# Nanobody variants against ribonuclease VapC

The target is ribonuclease VapC from Acidobacteriota.

Target sequence: MILPDVNILLYAHDENSEFHAVASAWLKSVLSTEQVFFSWHTITGFLRIITNHRVSANPLTIVQAVEIVESWLEPDNSHLISLEKKNWPLFSAMLTDGQASGNLVMDAHLAAMAASSGAILASTDRDFLRFSGIKVINPIKDVN

Starting nanobody, numbered sequentially along the chain: EVQLVESGGGLVQAGGSLRLSCVASGITIYSNIFAWYRQPPGNERDWVATILKGATFYADSVKGRFTVSRDNAKNTLYLQMNSLEPEDTATYYCWDLDDEIWGQGTLVTVSS

Backbone model:
């Protein structure tokens, strides 16, 4: 079970990135072989960023970006998940034990989603090392 | 309220190095996307680099010479500029995508 962070998804769809080939091949592989989980926050983050001309040299149109997200969600092994009120103790523990204030609160949220679903979190962000009880992989560095 | 304050600009010789800082005050929203832009004298602002959760993206003109990084605990964005050239002379701005705000800018002058 895999929970991709937005940064891997952006690399997989940014043809100008030096990591595009590795991230694209990895994402295609996990979508065909794994149970893959997406959060609403990750999907909306992807759509906002990949279509923004101020953060990319070659932004996608919203129609193109929607088609990409549809391709992620179409397979039966793809799941769209969120935290429920009953998960508040887990999320609050991620916040306090991980010392995740300010900008790190969203990382704690994603960590709590990984922990609650039992998924491996896939990210290039080293800040996830602060959270215990989750497994994190870096598809860019872990590819040899 | 969110405010961005750049610092670290100044006069430097060609081939030199400089590190810019951008301190964000206030509460930033969850995607934490920051960018550096630069405005050469008499020209429009040009995109330099973007950082998002450990992912970094660079304009071709600065790849291999500039490095963007951040310290999330301090709400601080950095731009390490190496092998500076006179063409790098500009006012450098940080941009917070989530709040759609600019800093006031910091001037970098590279002399030959």
């Amino acid at each position: 079970m895999i929970l991709p962070d937005v940064n891997i998804l952006l690399y997989a769809h940014d043809e100008n990135s030096e990591f595009h080939a590795v991230a694209s091949a990895w994402l295609k592989s996990v979508l065909s072989t794994e149970q893959v989980f997406f959060s609403w926050h990750t999907i909306t983050g992807f759509l906002r960023i990949i279509t923004n001309h101020r953060v990319s040299a070659n932004p996608l149109t919203i129609v193109q970006a929607v088609e990409i997200v549809e391709s992620w969600l179409e397979p039966d092994n793809s799941h769209l998940i969120s935290l429920e009120k009953k998960n508040w103790p887990l999320f609050s523990a991620m916040l306090t034990d991980g010392q995740a204030s300010g900008n790190l609160v969203m990382d704690a949220h994603l960590a709590a989603m990984a922990a609650s679903s039992g998924a491996i979190l896939a990210s290039t962000d080293r800040d996830f090392l602060r959270f215990s009880g989750i497994k994190v992989i870096n598809p860019i560095k872990d590819v040899n | 309220e969110v405010q961005l304050v750049e610092s670290g600009g100044g006069l430097v010789q060609a081939g030199g190095s400089l590190r810019l800082s951008c301190v964000a005050s206030g509460i930033t929203i969850y995607s934490n996307i920051f960018a550096w832009y630069r405005q050469p004298p008499g020209n429009e602002r040009d995109w330099v680099a973007t950082i998002l959760k450990g992912a970094t993206f660079y304009a071709d003109s600065v790849k291999g010479r500039f490095t963007v990084s951040r310290d999330n605990a301090k709400n601080t964005l950095y731009l390490q500029m190496n092998s500076l050239e006179p063409e790098d002379t500009a006012t450098y701005y940080c941009w917070d995508l989530d709040d759609e705000i600019w800093g006031q800018g910091t001037l970098v002058t590279v002399s030959s």

All structures and binding effects described here are computed predictions, not measurements.

## Design 1: p.Leu52Met + p.Thr56Ile + p.Asp99Thr

Placed in the starting nanobody, these swaps greatly improve predicted binding. The start has no reliable docked position, but CDR2 now settles against target helices: Met52 meets the hydrophobic target residues Leu10 and Ile49, and the Ile56 backbone hydrogen-bonds to target Tyr11. Thr99 in CDR3 makes no lasting contact. No swap can be credited alone, and all carry forward as the current lead.

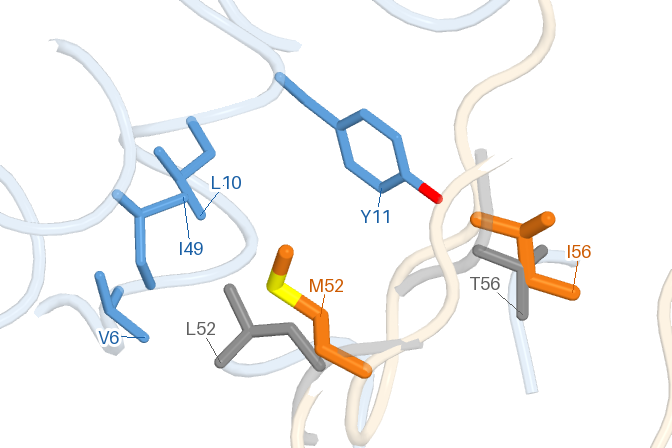
Binder swaps p.Leu52Met + p.Thr56Ile, old side chains gray and new ones orange, with target Val6, Leu10, Tyr11 and Ile49 in blue. Throughout, dashed lines are the polar contacts of just the one model drawn; only those that persist from model to model count as bonds in the text.

## Design 2: p.Ser31Asn + p.Thr50Ser

Compared with the current lead, this pair is predicted to reduce affinity. Ser50 in CDR2 keeps threonine's contacts with target Val55. In CDR1, Ser31 hydrogen-bonds to target Asn103, whereas Asn31 bonds to that residue's backbone and to target Asp107. Binder Tyr30 gains hydrogen bonds, but Lys53 loses its salt bridge to target Asp107 and Met52 leaves target Leu10, which may outweigh the gains.

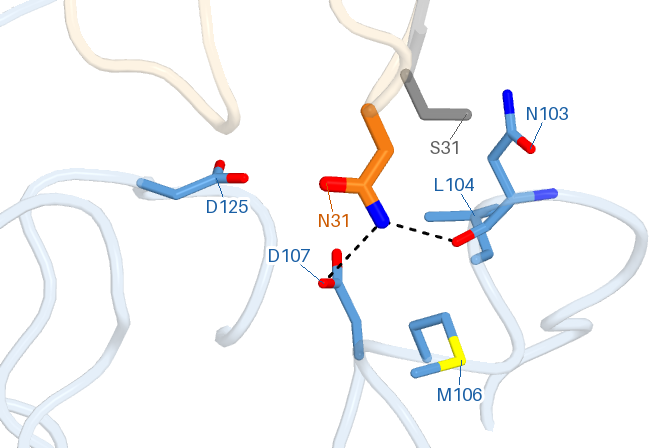
p.Ser31Asn beside target Asn103, Leu104 and Asp107.

## Design 3: p.Phe57Asp

The predicted consequence of p.Phe57Asp is severely weakened binding. Phe57 in CDR2 rests against target Tyr11 and Asp14, and the variant no longer docks reliably. Aspartate plausibly both removes aromatic packing and brings a repelling charge toward target Asp14.

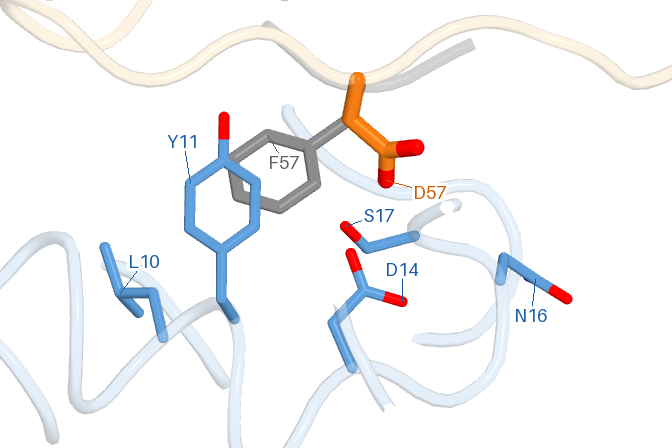
p.Phe57Asp beside target Tyr11 and Asp14.

## Design 4: p.Ser31Gly + p.Ile33Val

The prediction for these CDR1 swaps reads as a probable gain in affinity. Gly31 gives up serine's hydrogen bond to target Asn103, and Val33 only grazes target Ile49 and Val55, where isoleucine lies against the former. These lighter contacts do not explain the gain. Both swaps enter the current lead.

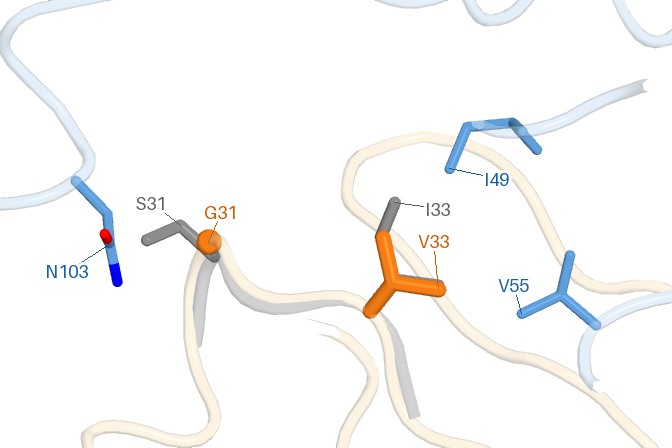
p.Ser31Gly + p.Ile33Val with target Ile49, Val55 and Asn103.

## Design 5: p.Tyr30Ser + p.Lys53Pro + p.Thr99Ser

Introduced into the current lead, these swaps shift modelled binding unfavorably. Pro53 retains a backbone hydrogen bond to target Asn7 but lacks lysine's salt bridges to target Asp107, Asp125 and Asp127. Ser30 loses tyrosine's hydrogen bonds to target Asn103 and Asp127, while binder position 99 remains unengaged. Either loss near this acidic patch could account for the decline.

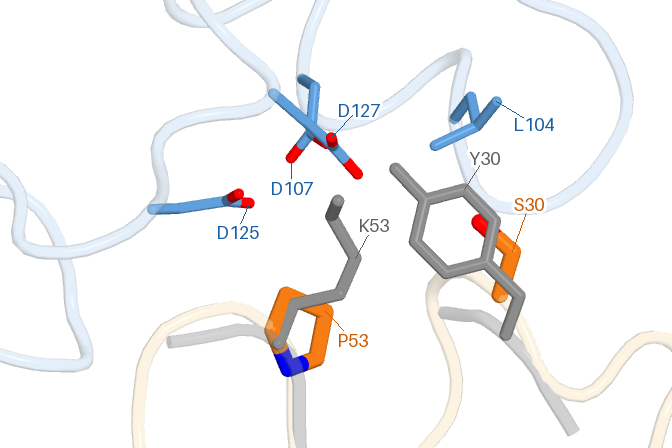
p.Tyr30Ser + p.Lys53Pro with target Leu104, Asp107, Asp125 and Asp127.

## Design 6: p.Thr50Ser + p.Leu97Val

Relative to the current lead, this pair is predicted to reduce affinity sharply. Ser50 again preserves the contacts with target Val55. In CDR3, Leu97 lies against target Arg48, but the shorter valine meets target Val55 instead. Binder Lys53 also loses its salt bridges to target Asp125 and Asp127, suggesting a costly shift across the interface.

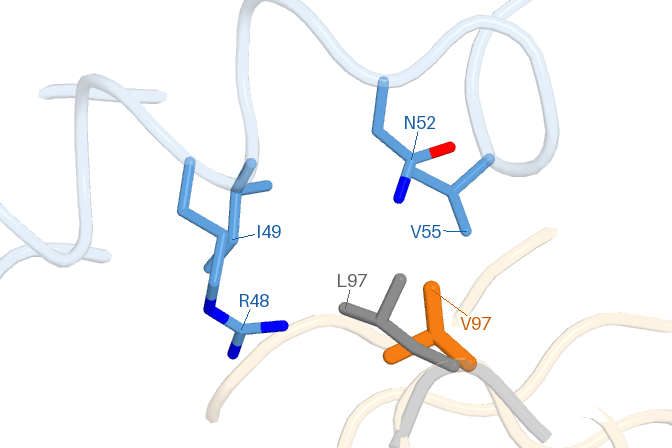
p.Leu97Val among target Arg48, Ile49, Asn52 and Val55.

## Design 7: p.Gly31Asp + p.Gly54Gln

The computed consequence of replacing these glycines is much weaker binding. In the current lead, Gly31 brushes target Asn103, and the Gly54 backbone in CDR2 hydrogen-bonds to target Thr124. The variant has no dependable placement, perhaps because one or both sites lack room for these side chains.

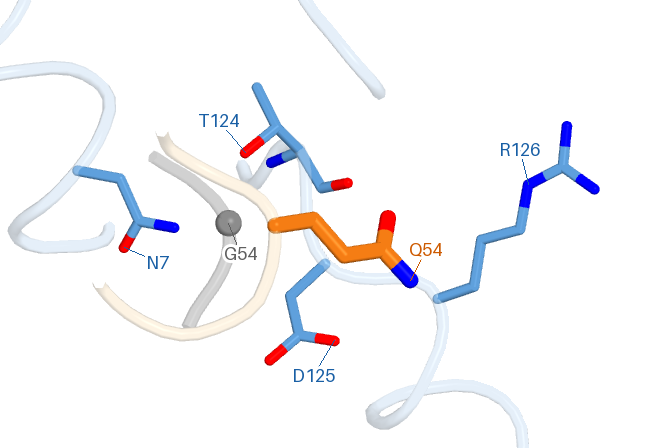
p.Gly54Gln near target Asn7, Thr124 and Asp125.

## Design 8: p.Gly31Leu

For p.Gly31Leu, the prediction points to a large loss in affinity. Where glycine makes only slight contact, Leu31 lies against target Asn103 and Leu104 and hydrogen-bonds to the former through its backbone. The added contacts do not explain the loss; CDR1 may depend on glycine's small size or backbone freedom.

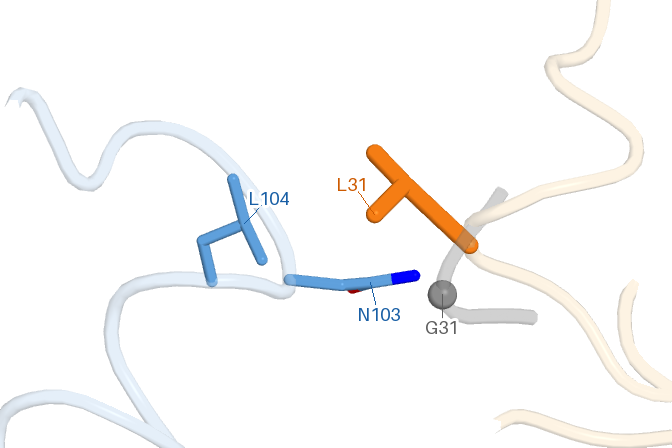
p.Gly31Leu beside target Asn103 and Leu104.

## Design 9: p.Tyr30Arg + p.Ile56Thr

Placed in the current lead, these swaps leave predicted binding about where it was. Arg30 keeps tyrosine's contacts with target Asn103 and Leu104 and replaces the hydrogen bond to target Asp127 with a salt bridge. Repulsion from nearby target Arg130 may offset that attraction. Thr56 preserves the backbone bond to target Tyr11. Neither swap is carried forward.

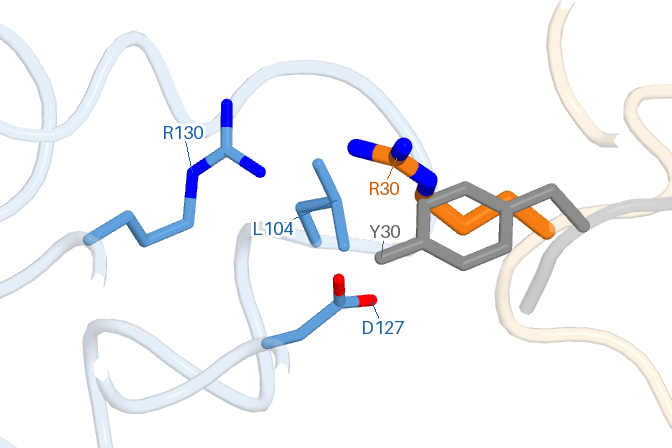
p.Tyr30Arg with target Leu104, Asp127 and Arg130.

## Design 10: p.Gly54Val

Compared with the current lead, p.Gly54Val is predicted to reduce affinity greatly. This swap alone abolishes reliable docking. Glycine probably permits the close approach or backbone geometry needed for its hydrogen bond to target Thr124, which a branched side chain would hinder.

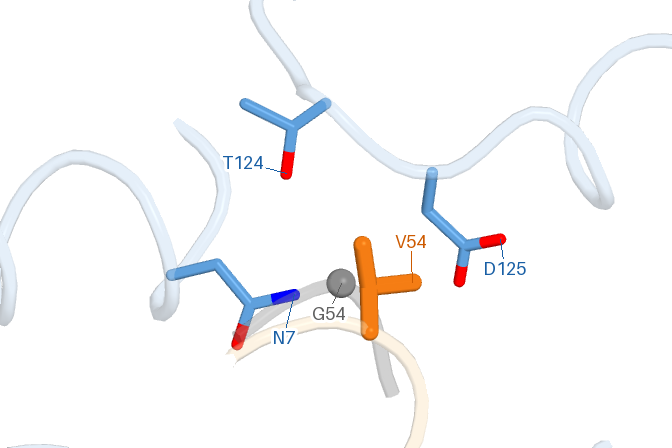
p.Gly54Val near target Asn7, Thr124 and Asp125.

## Design 11: p.Tyr30Glu + p.Trp95Met + p.Asp98Glu

The expected consequence of this combination is markedly weakened binding. Glu30 puts a negative charge beside target Asp127, tyrosine's hydrogen-bond partner. In CDR3, Met95 keeps tryptophan's contact with target Arg54 but not Val55, and Glu98 loses aspartate's salt bridge to target Arg48 despite having the same charge. Poorer electrostatics may contribute, although the effects cannot be separated.

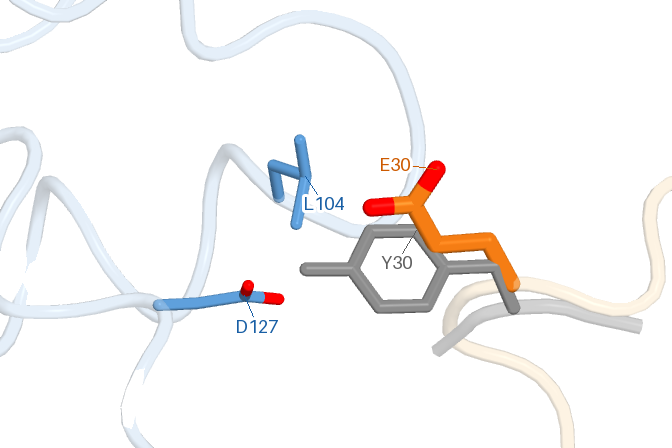
p.Tyr30Glu beside target Leu104 and Asp127.

## Design 12: p.Asn32Leu + p.Gly54Asn + p.Ile56Leu

These swaps read as a steep loss in predicted affinity. In the current lead, Asn32 skims target Asn103, while the Gly54 and Ile56 backbones bond to target Thr124 and Tyr11, respectively. The variant finds no well-defined binding mode. Design 10 makes the loss of Gly54 a likely cause, without clearing the other swaps.

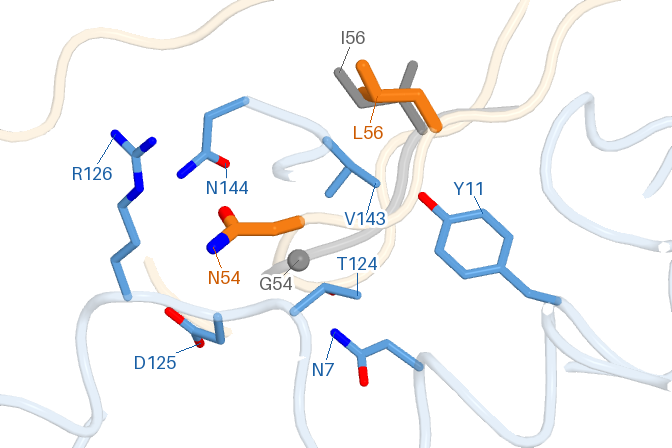
p.Gly54Asn + p.Ile56Leu with target Asn7, Tyr11, Thr124 and Asp125.

## Design 13: p.Trp95Asn

Introduced into the current lead, p.Trp95Asn shifts modelled binding favorably. Tryptophan lies against target loop residues Arg54 and Val55, whereas asparagine scarcely reaches the former. However, the backbones of binder Asp96 and Thr99 now hydrogen-bond to target Arg54, and Leu97 meets target Val55. Removing the bulky ring may let CDR3 settle against this loop. Asn95 joins the current lead.

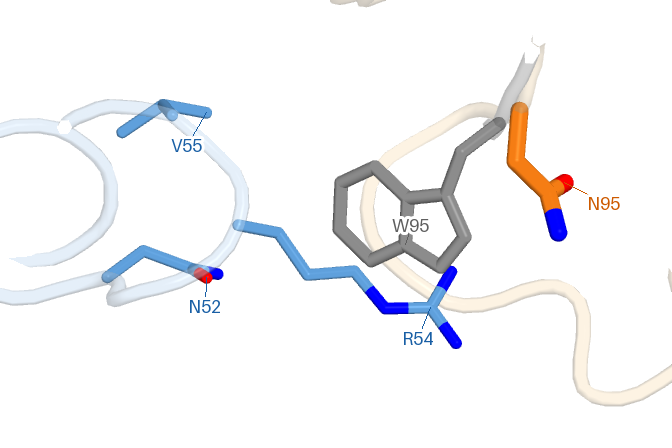
p.Trp95Asn beside target Asn52, Arg54 and Val55.

## Design 14: p.Gly31Ser + p.Ile56Thr

Against the current lead, these reversions are predicted to reduce affinity. Ser31 regains its hydrogen bond to target Asn103, but binder Tyr30 loses its backbone bond to the same residue. Thr56 still bonds to target Tyr11 and also appears in the neutral design 9, so Ser31 is the likelier cause.

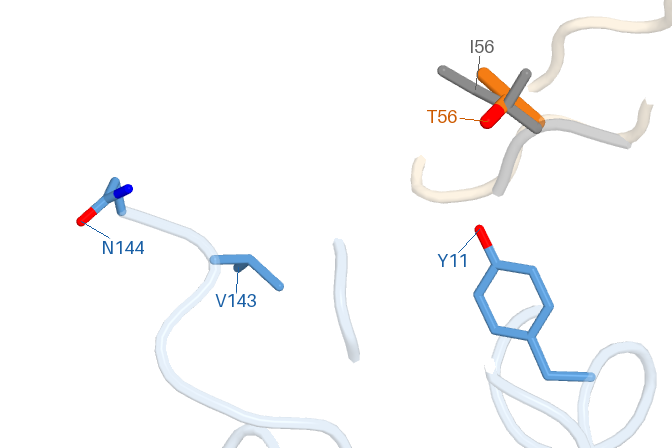
p.Ile56Thr with target Tyr11, Val143 and Asn144.

## Design 15: p.Val33Ile + p.Ala55Val

The predicted consequence of these enlargements is much weaker binding. Ile33, like valine, contacts target Ile49. Val55 in the binder's CDR2 keeps alanine's contact with target Tyr11 and extends to target Asn7, which loses its hydrogen bond to the binder's Lys53 backbone. Crowding there is plausible, though neither swap is tested alone.

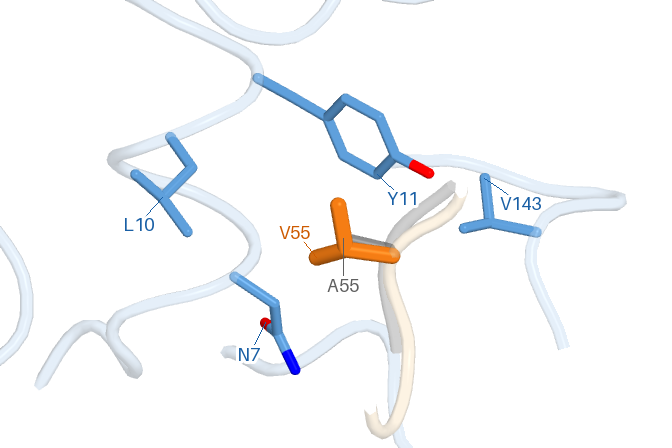
p.Ala55Val near target Asn7, Leu10 and Tyr11.

## Design 16: p.Tyr30Asn + p.Asn95Thr

For this pair, the computation indicates a large loss in affinity. Asn30 keeps the backbone bond to target Asn103 but lacks tyrosine's hydrogen bond to target Asp127, presumably being too short. Thr95 gains a hydrogen bond to target Arg54, which asparagine only grazes. This exchange does not readily explain so large a drop.

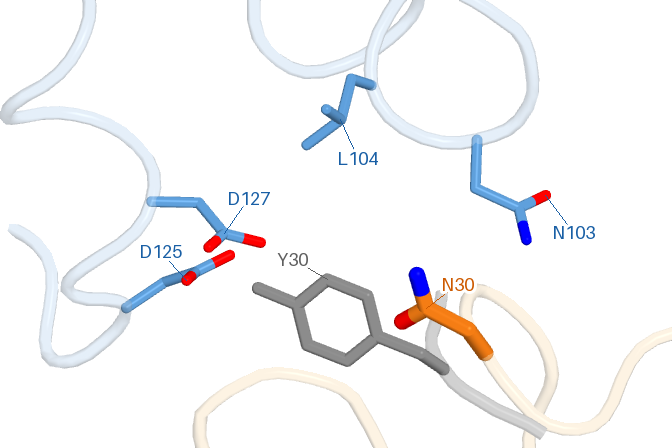
p.Tyr30Asn with target Asn103, Leu104 and Asp127.

## Design 17: p.Gly31Arg + p.Gly54Met + p.Ala55Gln

Placed in the current lead, these swaps shift predicted binding very unfavorably. Long side chains replace small residues facing target Asn103, Thr124 and Tyr11, respectively, and no reliable complex emerges. Crowding would fit the earlier variants at these positions.

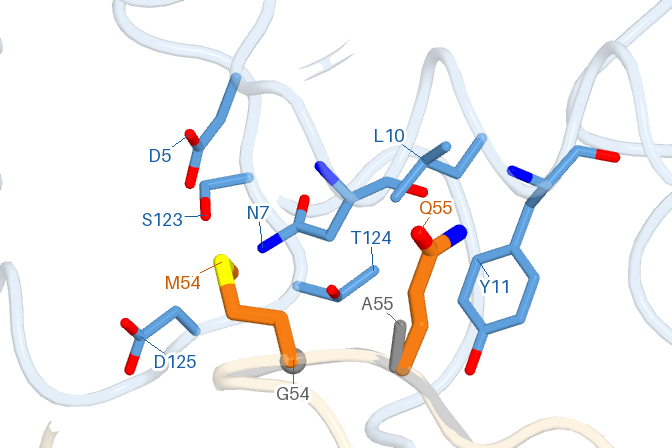
p.Gly54Met + p.Ala55Gln, laid onto the earlier design's pose, near target Asn7, Tyr11, Thr124 and Asp125.

## Combined swaps: p.Ser31Gly + p.Ile33Val + p.Leu52Met + p.Thr56Ile + p.Trp95Asn + p.Asp99Thr

Design 13 is the best overall, with a confidently modelled interface and far better predicted binding than the start.

Final sequence: EVQLVESGGGLVQAGGSLRLSCVASGITIYGNVFAWYRQPPGNERDWVATIMKGAIFYADSVKGRFTVSRDNAKNTLYLQMNSLEPEDTATYYCNDLDTEIWGQGTLVTVSS

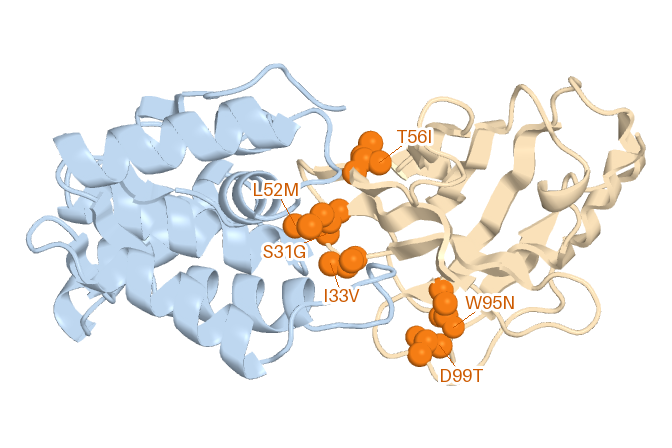
The whole final complex, with the target pale blue, the binder pale orange and side chains that differ from the start as orange spheres.

## What the predictions favor

The predictions favor a hydrophobic center, with binder Met52 against target Leu10 and Ile49, Val33 against target Ile49, and aromatic Phe57 against target Tyr11. Beside it, the target's acidic Asp107, Asp125 and Asp127 suit a positive Lys53. Binder position 30 appears to need a long hydrogen-bond donor, tyrosine or arginine, that reaches target Asp127.

The target loop around Arg54 and Val55 is held by binder Thr50, framework Tyr37 and Trp47, and CDR3. Here the predictions prefer asparagine to tryptophan at binder position 95, and support retaining Thr50, hydrophobic Leu97 and Asp98, which pairs with target Arg48.

Small residues are favored at binder Gly31, Gly54 and, less certainly, Ala55. The changes to avoid are added bulk at those sites, even when it creates contacts, and negative charge at binder positions 30 and 57.